# Substitutions in a minibinder against a Vibrionaceae DUF2384 protein

The target is a DUF2384 domain-containing protein from Vibrionaceae.

Target sequence, possibly one domain of the protein: MYASAYQMLSGTKVKIGSVPEILSIIRTGLPVSILDNGTELLGVNKTEYAQLIGANLRSIQRKQQTSGKLSPTSSEHALMLAELVRLADEYFKDREATLRWLNRPSLAFGNCSPLSVCDTVTGINMAMEEINKMKYGLTA

Starting binder sequence: GPSRKQVKRAYRRFKRRKRAVLKELTALAIAMGGEAGLKSPQFKDDLAFRLEVAKDLFIRALEAA

Predicted structure:
């Protein structure tokens, strides 16, 4: 759960082996420096990324000067977004195709992009479900 | 390079994926806009994107063999 997503987002090779470890990381808060990888994973700028994770960009920029941390809720949201990218990469086999899917309007998302609904946990779960439908449910 | 069996399996999967994409998108377009939904730019764009992905996955399967 989130182990690979954490590595993608943090840029570390640290392996997370248990649920208590994931919960501790979320509750402590991810360092604001993860925005560097988070923006790249989603193909968005820092303003857009902050909005997606429910954070204030000015607060994040201030915290970067002091090596500060994201809130627990923003941290979990960031991990969920990275997990979505990880799942999409498994299907598309191509990061550029994943980015195109995330950012293009589609019928499945009511003529909005998958990323446009990912400011909510519900929307991220819907996007993950759509990936799973493309992988397994509708091709059988 | 891929064997004849590997090519046939990859091609069958590619055809199946194309049929599933068309079925899915047709149902969504009709649910959203009825018969007119099938003529919409969004339906056509979605179909083109999804068929391109299916083709790319087929090519990648041949390259991985």
């Amino acid at each position: 759960m989130y182990a690979s997503a954490y590595q993608m987002l943090s840029g570390t090779k640290v392996k997370i082996g248990s649920v208590p470890e994931i919960l501790s990381i979320i509750r402590t808060g991810l360092p604001v420096s993860i925005l560097d990888n988070g923006t790249e994973l989603l193909g968005v700028n820092k303003t857009e990324y902050a909005q997606l994770i429910g954070a204030n960009l000015r607060s994040i920029q201030r915290k970067q000067q002091t090596s500060g941390k994201l809130s627990p809720t923003s941290s979990e949201h960031a991990l969920m977004l990275a997990e979505l990218v990880r799942l999409a990469d498994e299907y598309f086999k191509d990061r550029e195709a994943t980015l195109r899917w995330l950012n293009r309007p589609s019928l499945a998302f009511g003529n909005c992009s998958p990323l446009s609904v990912c400011d909510t946990v519900t929307g991220i779960n819907m996007a993950m479900e759509e990936i799973n439908k493309m992988k397994y449910g509708l091709t059988a | 390079g891929p064997s004849r069996k590997q090519v046939k399996r990859a091609y069958r999967r590619f055809k199946r994926r194309k049929r599933a994409v068309l079925k899915e998108l047709t149902a969504l377009a009709i649910a959203m806009g009825g018969e007119a939904g099938l003529k919409s730019p969004q339906f056509k764009d979605d179909l083109a994107f999804r068929l391109e992905v299916a083709k790319d996955l087929f090519i990648r399967a041949l390259e991985a063999a």

All structures and outcomes here are computed predictions, and none has been tested by experiment.

## Step 1: Arg50 to Glu

Changing the binder's Arg50 to Glu is predicted to be harmless, but brings no clear gain. In helix 3, the arginine rests against the target's Met134, whereas the glutamate only grazes Met134 and Tyr91. Binder Leu57 also picks up a contact with target Phe92. The positive charge appears dispensable here. The starting design remains the parent sequence, the best so far and the basis for the next step.

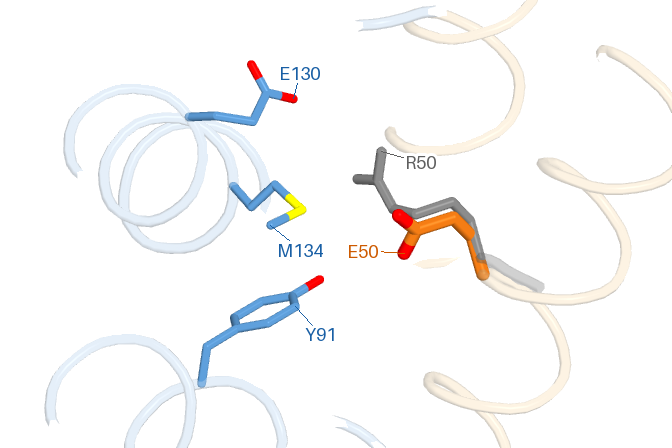
Arg50 to Glu, with the old side chain in gray, the new one in orange, and target Tyr91, Glu130 and Met134 in blue. In every panel, a dashed line is a polar contact in that particular model; the discussion ignores those that don't recur across predictions.

## Step 2: Asp46 to Glu

With Asp46 to Glu in helix 3, predicted binding is stronger. The aspartate forms a salt bridge with target Arg104, touches Ser106 and Leu107, and hydrogen-bonds to the Leu107 backbone. Glutamate gives up the salt bridge, keeps the backbone bond and adds a hydrogen bond to Ser106. Its extra methylene probably places the carboxylate better against this target loop.

Elsewhere, binder Ala20 meets target Gly137 and binder Arg50 hydrogen-bonds to target Tyr91, while binder Gln42 lets go of target Pro105 and Ser106. Glu46 is carried forward.

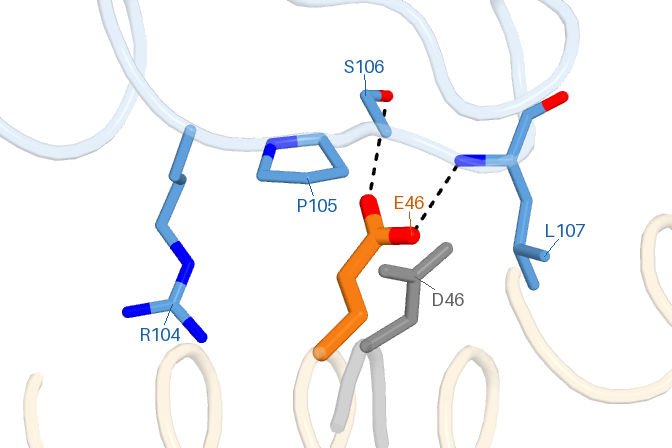
Asp46 to Glu beside target Arg104, Pro105, Ser106 and Leu107.

## Step 3: Ala29 to Trp and Phe49 to Arg

Together, Ala29 to Trp and Phe49 to Arg are predicted to be very harmful. In the parent sequence, Ala29 in helix 1 just brushes target Leu107, and Phe49 in helix 3 nestles among target Phe92, Arg100, Trp101 and Arg104. The variant cannot be placed reliably on the target. Putting a positive charge beside two target arginines is a plausible cause, though the bulky tryptophan could also contribute. Neither substitution is kept.

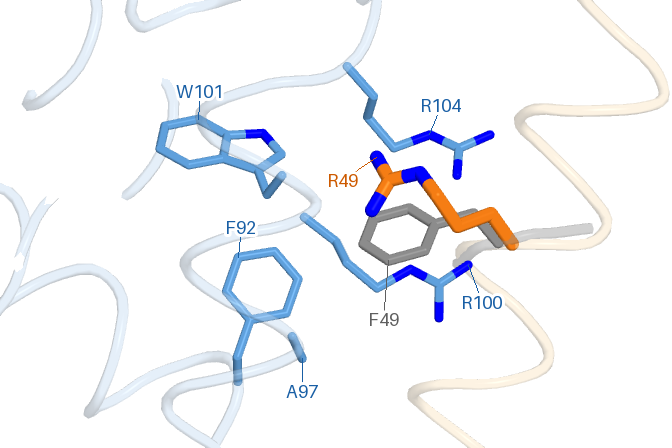
Phe49 to Arg, with the variant laid onto the parent's pose, among target Phe92, Ala97, Arg100, Trp101 and Arg104.

## Step 4: Leu25 to Trp and Leu28 to Met

The modelled interface deteriorates sharply with Leu25 to Trp and Leu28 to Met, both in helix 1. Leu28 lies against target Leu107 and Ala108, while Leu25 hardly reaches Leu107. In the variant these roles swap, with Trp25 covering both residues and Met28 skimming Leu107.

The binder shifts, and despite new helix 3 contacts, its Arg17 and Ala20 lose target Leu138 and Gly137. The large indole may be levering helix 1 out of position. The parent sequence stands.

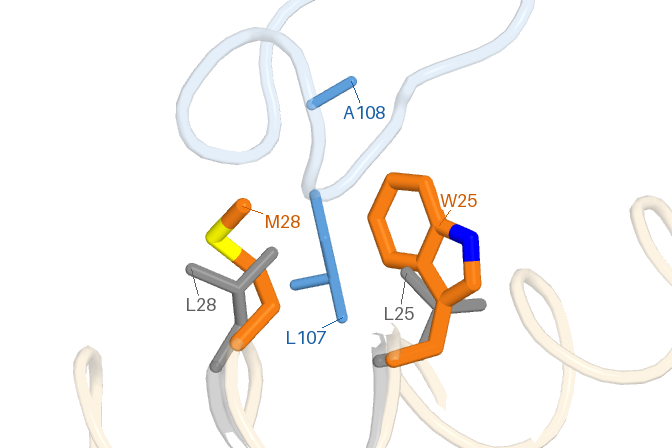
Leu25 to Trp and Leu28 to Met near target Leu107 and Ala108, with the old binder laid onto the new pose.

## Step 5: Leu25 to Val, Gln42 to Gly and Arg50 to Asn

Combining Leu25 to Val, Gln42 to Gly and Arg50 to Asn gives a much poorer predicted binder. Val25 has no consistent contact with the target. Gly42 loses the glutamine's contact with target Asn111, and Asn50 loses the hydrogen bond to target Tyr91 and most of the contact with Met134.

Binder Glu46 gains a salt bridge to target Arg104, but binder Phe43 comes away from target Leu107. Three smaller side chains may leave the interface too loosely filled, and glycine may destabilize helix 3. All three are dropped.

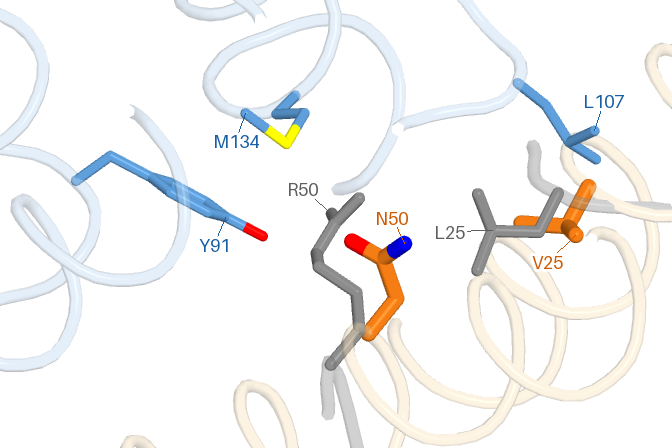
Arg50 to Asn and Leu25 to Val, with target Tyr91, Leu107 and Met134.

## Step 6: Arg17 to Glu and Glu46 to Leu

Predicted binding is far weaker after Arg17 to Glu and Glu46 to Leu. Arg17 in helix 1 leans on target Leu138, but Glu17 finds no lasting partner. Leucine's side chain cannot make the hydrogen bonds that Glu46 forms with target Ser106 and Leu107. The binder adopts a different pose, with Leu46 against target Met134. Loss of the polar anchor may explain the move, although the charge reversal could share the blame. The pair is discarded.

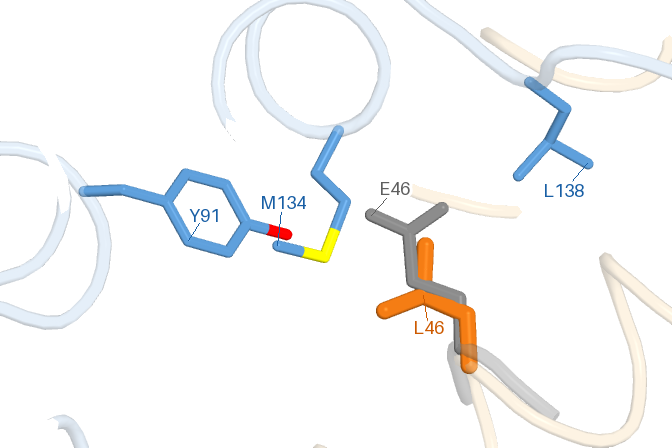
Glu46 to Leu near target Tyr91, Met134 and Leu138, with the old binder laid onto the new pose.

## Step 7: Val53 to Tyr

On its own, Val53 to Tyr is predicted to weaken binding greatly. The helix 3 valine touches target Phe92. Tyrosine keeps that contact, reaches Ala97 and hydrogen-bonds to the Phe92 backbone, so the contacts do not explain the result. The ring may be too large to sit comfortably here. Val53 stays.

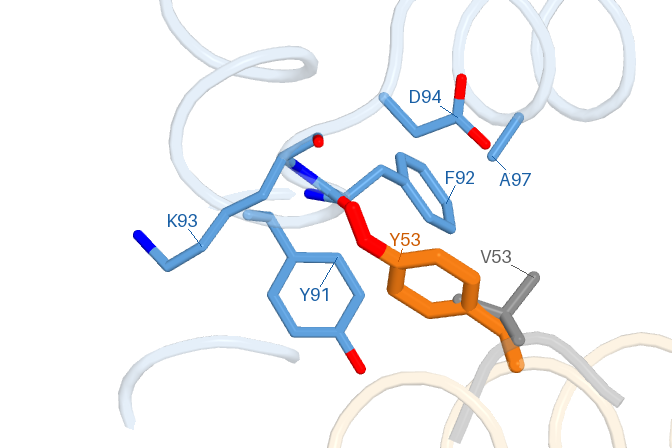
Val53 to Tyr beside target Tyr91, Phe92, Lys93, Asp94 and Ala97.

## Step 8: Leu25 to Asn

Leu25 to Asn makes a far poorer predicted binder. The leucine has only a glancing contact with target Leu107, yet the variant has no dependable binding pose. Since the Trp25 and Val25 variants also fare badly, albeit with other substitutions, leucine's size and nonpolar character may help hold the binder's own helices together. Leu25 is retained.

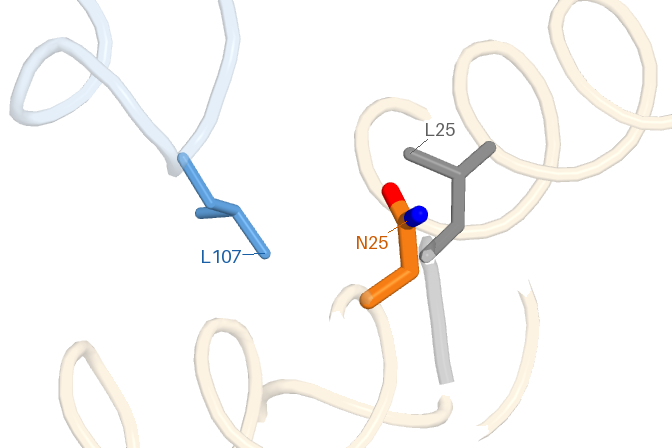
Leu25 to Asn next to target Leu107.

## Step 9: Phe49 to Glu and Arg60 to Glu

Introducing Phe49 to Glu and Arg60 to Glu is predicted to be severely harmful. Phe49 normally fills the site around target Phe92 and Trp101, while Arg60, farther along helix 3, touches target Lys93 and hydrogen-bonds to its backbone. The variant's placement is too uncertain to assign contacts. A carboxylate is probably a poor match for that aromatic site despite the nearby arginines, but the two effects cannot be separated. The parent sequence is unchanged.

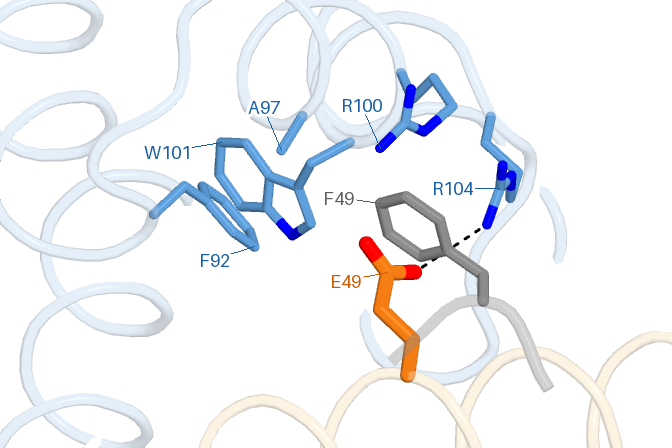
Phe49 to Glu among target Phe92, Ala97, Arg100, Trp101 and Arg104.

## Step 10: Glu24 to Asp, Met32 to Leu and Asp45 to Val

With Glu24 to Asp, Met32 to Leu and Asp45 to Val, the modelled interface deteriorates badly. In the parent sequence, Glu24 sits near the like-charged target Glu130, Met32 touches target Leu107 and Gly110, and the Asp45 backbone hydrogen-bonds to target Arg104. No trustworthy pose emerges for the variant. Aspartate keeps the negative charge, leucine has less reach than methionine, and valine is a poor helix former, so several causes are possible. None of the three is adopted.

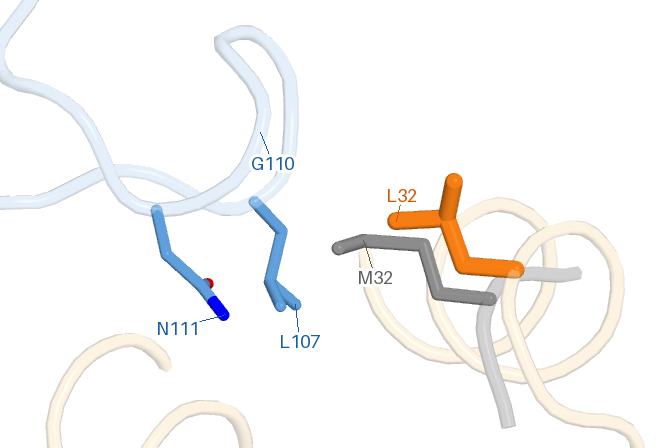
Met32 to Leu beside target Leu107, Gly110 and Asn111.

## Step 11: Arg17 to Gln, Phe43 to Asp and Phe49 to Gln

Arg17 to Gln, Phe43 to Asp and Phe49 to Gln are jointly predicted to weaken binding drastically. The original residues contact target Leu138, Leu107 and the Phe92 site, respectively, and without them the binder has no well-defined position. Trading two aromatic rings for polar groups probably strips away too much hydrophobic surface. The variant is set aside.

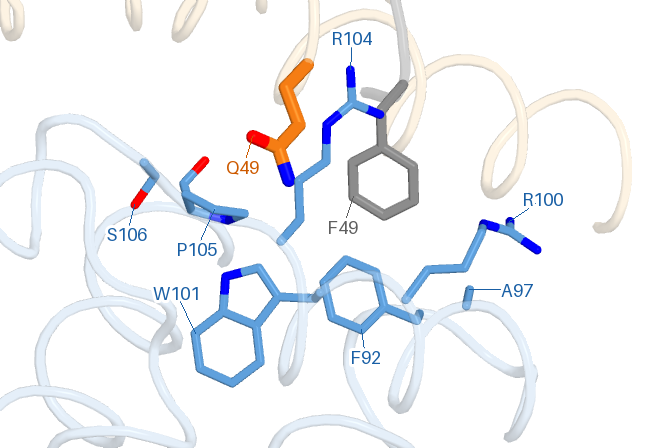
Phe49 to Gln with target Phe92, Ala97, Arg100, Trp101, Arg104, Pro105 and Ser106.

## Step 12: Glu24 to Arg, Leu28 to Tyr and Phe43 to Tyr

The modelled interface improves with Glu24 to Arg, Leu28 to Tyr and Phe43 to Tyr. Arg24 replaces a likely repulsion from target Glu130 with a salt bridge, and lies along target Lys133 and Met134. Tyr28 preserves leucine's contacts with target Leu107 and Ala108 while reaching Glu130 with a hydrogen bond. Tyr43 rests on Leu107 as the phenylalanine does.

Better pairing with Glu130 is the likeliest explanation, although no substitution is tested alone. All three join Glu46 in the parent sequence.

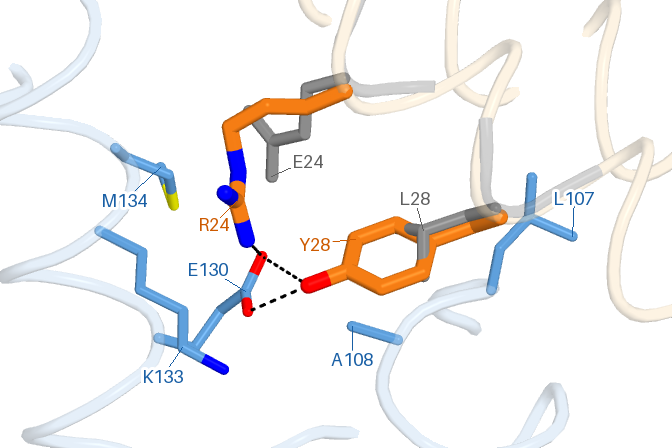
Leu28 to Tyr and Glu24 to Arg, with target Leu107, Ala108, Glu130, Lys133 and Met134.

## Step 13: Gln42 to Pro and Arg50 to Glu

Pairing Gln42 to Pro with Arg50 to Glu is predicted to be helpful. Pro42 keeps the contact with target Asn111. Glu50 touches and hydrogen-bonds to target Tyr91, as the arginine does, but no longer lies against Met134. Binder Arg24 and Val53 lose contacts with target Lys133 and Ala97, respectively.

These contacts offer no clear reason for the gain. Proline may stiffen the early part of helix 3, or Glu50, neutral in effect in step 1, may suit a binder that now carries Arg24. Both are carried forward.

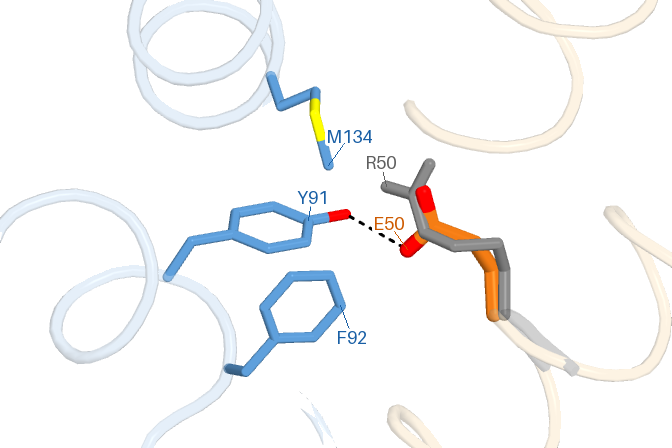
Arg50 to Glu beside target Tyr91, Phe92 and Met134.

## Step 14: Ala20 to Gly, Glu50 to Arg and Arg60 to Glu

After Ala20 to Gly, Glu50 to Arg and Arg60 to Glu, predicted binding is much weaker. The parent residues meet target Gly137, Tyr91 and the Lys93 backbone, respectively, but the variant settles into no reliable pose. Arg50 is tolerated in earlier parent sequences, which casts suspicion on the other two: glycine may loosen helix 1, and glutamate cannot donate arginine's hydrogen bond. None is kept.

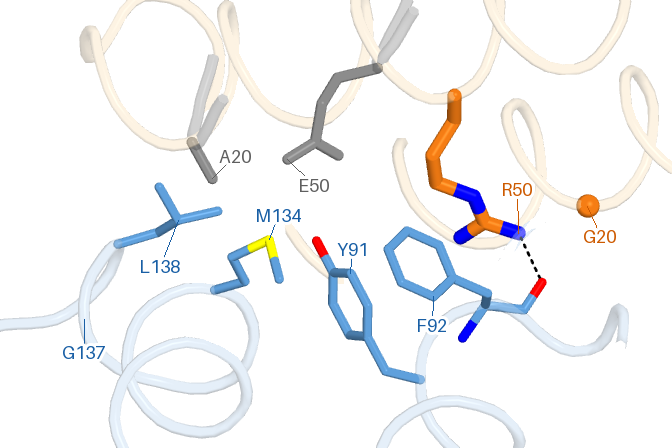
Glu50 to Arg and Ala20 to Gly, with target Tyr91, Phe92, Met134, Gly137 and Leu138.

## Step 15: Tyr43 to Thr and Arg60 to Thr

The variant with Tyr43 to Thr and Arg60 to Thr is a much poorer predicted binder. Its position on the target is uncertain, so only the old contacts offer clues. Threonine is probably too short either to cover target Leu107 as Tyr43 does or to reach the Lys93 backbone as Arg60 does. Both parent residues stay.

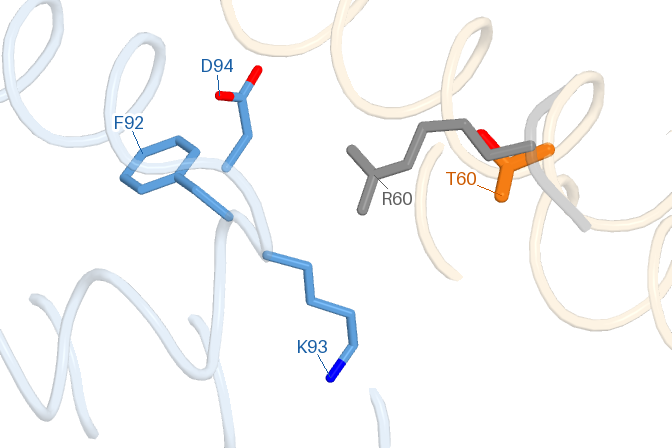
Arg60 to Thr near target Phe92, Lys93 and Asp94, with the variant laid onto the parent's pose.

## Step 16: Arg16 to Phe, Tyr28 to Asp and Leu57 to Ile

Arg16 to Phe, Tyr28 to Asp and Leu57 to Ile leave predicted binding essentially unchanged. Phe16 in helix 1 and Ile57 in helix 3 maintain the contacts with target Leu138 and Lys93. Asp28 still touches target Leu107, but loses Ala108 and exchanges the hydrogen bond to Glu130 for a close approach of like charges. Its new salt bridge with target Lys133 may compensate, as may a hydrogen bond from binder Arg24 to target Tyr91. The parent sequence is retained.

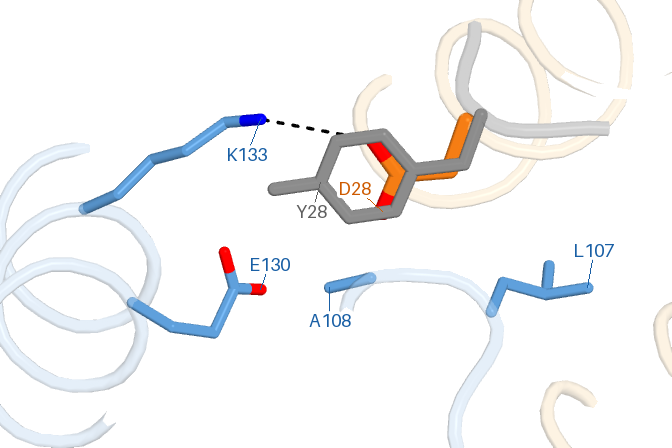
Tyr28 to Asp among target Leu107, Ala108, Glu130 and Lys133.

## Step 17: Asp45 to His and Glu46 to Leu

Asp45 to His with Glu46 to Leu is predicted to be highly harmful. Asp45 makes only slight contact with target Arg104, whereas Glu46 hydrogen-bonds to target Ser106 and the Leu107 backbone. The variant has no convincing pose. As in step 6, losing the carboxylate is the likely cause, though Leu46 is again not tested alone. Neither substitution is adopted.

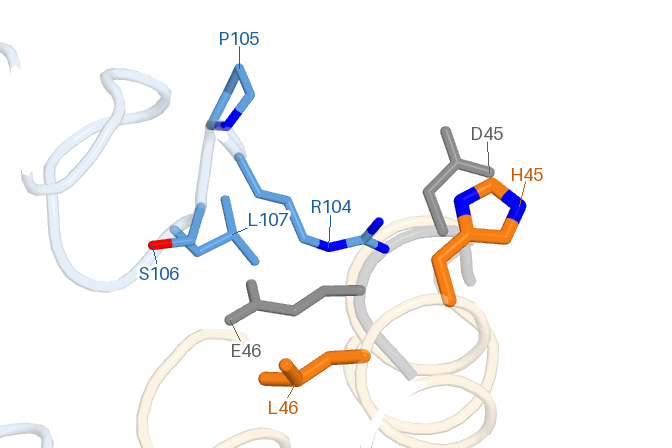
Glu46 to Leu and Asp45 to His beside target Arg104, Pro105, Ser106 and Leu107.

## The final design and what the target favors

The best design comes from step 13 and is a far better predicted binder than the start, with a confidently modelled interface. It carries Glu24 to Arg, Leu28 to Tyr, Gln42 to Pro, Phe43 to Tyr, Asp46 to Glu and Arg50 to Glu.

Final binder sequence: GPSRKQVKRAYRRFKRRKRAVLKRLTAYAIAMGGEAGLKSPPYKDELAFELEVAKDLFIRALEAA

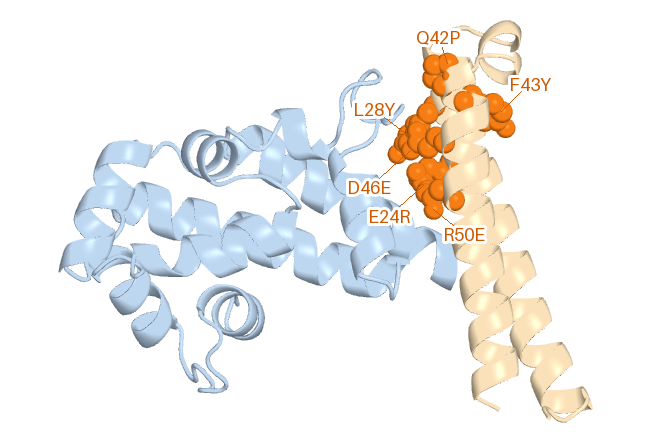
The whole final complex, with the target in pale blue, the binder in pale orange and the side chains that differ from the start as orange spheres.

On binder helix 3, the predictions favor glutamate at 46 to hydrogen-bond with the target loop at Ser106 and Leu107, the only gain traced to a single substitution. They also favor phenylalanine at 49 against target Phe92 and Trp101, a compact nonpolar residue at 53, a hydrogen-bonding partner for target Tyr91 at 50, and arginine at 60 to reach the target's Lys93 backbone. Pro42 is favored together with Glu50.

On helix 1, they favor leucine at 25 and a positive charge at 24 facing target Glu130. Binder Tyr28, Met32 and an aromatic ring at 43 gather around target Leu107, while positions 16, 28 and 57 show some latitude when changed together.

The predictions argue most directly against tyrosine at 53 and asparagine at 25. Combined substitutions also warn against polar or charged residues at 49, leucine at 46, small polar residues at 43 and the loss of Arg60.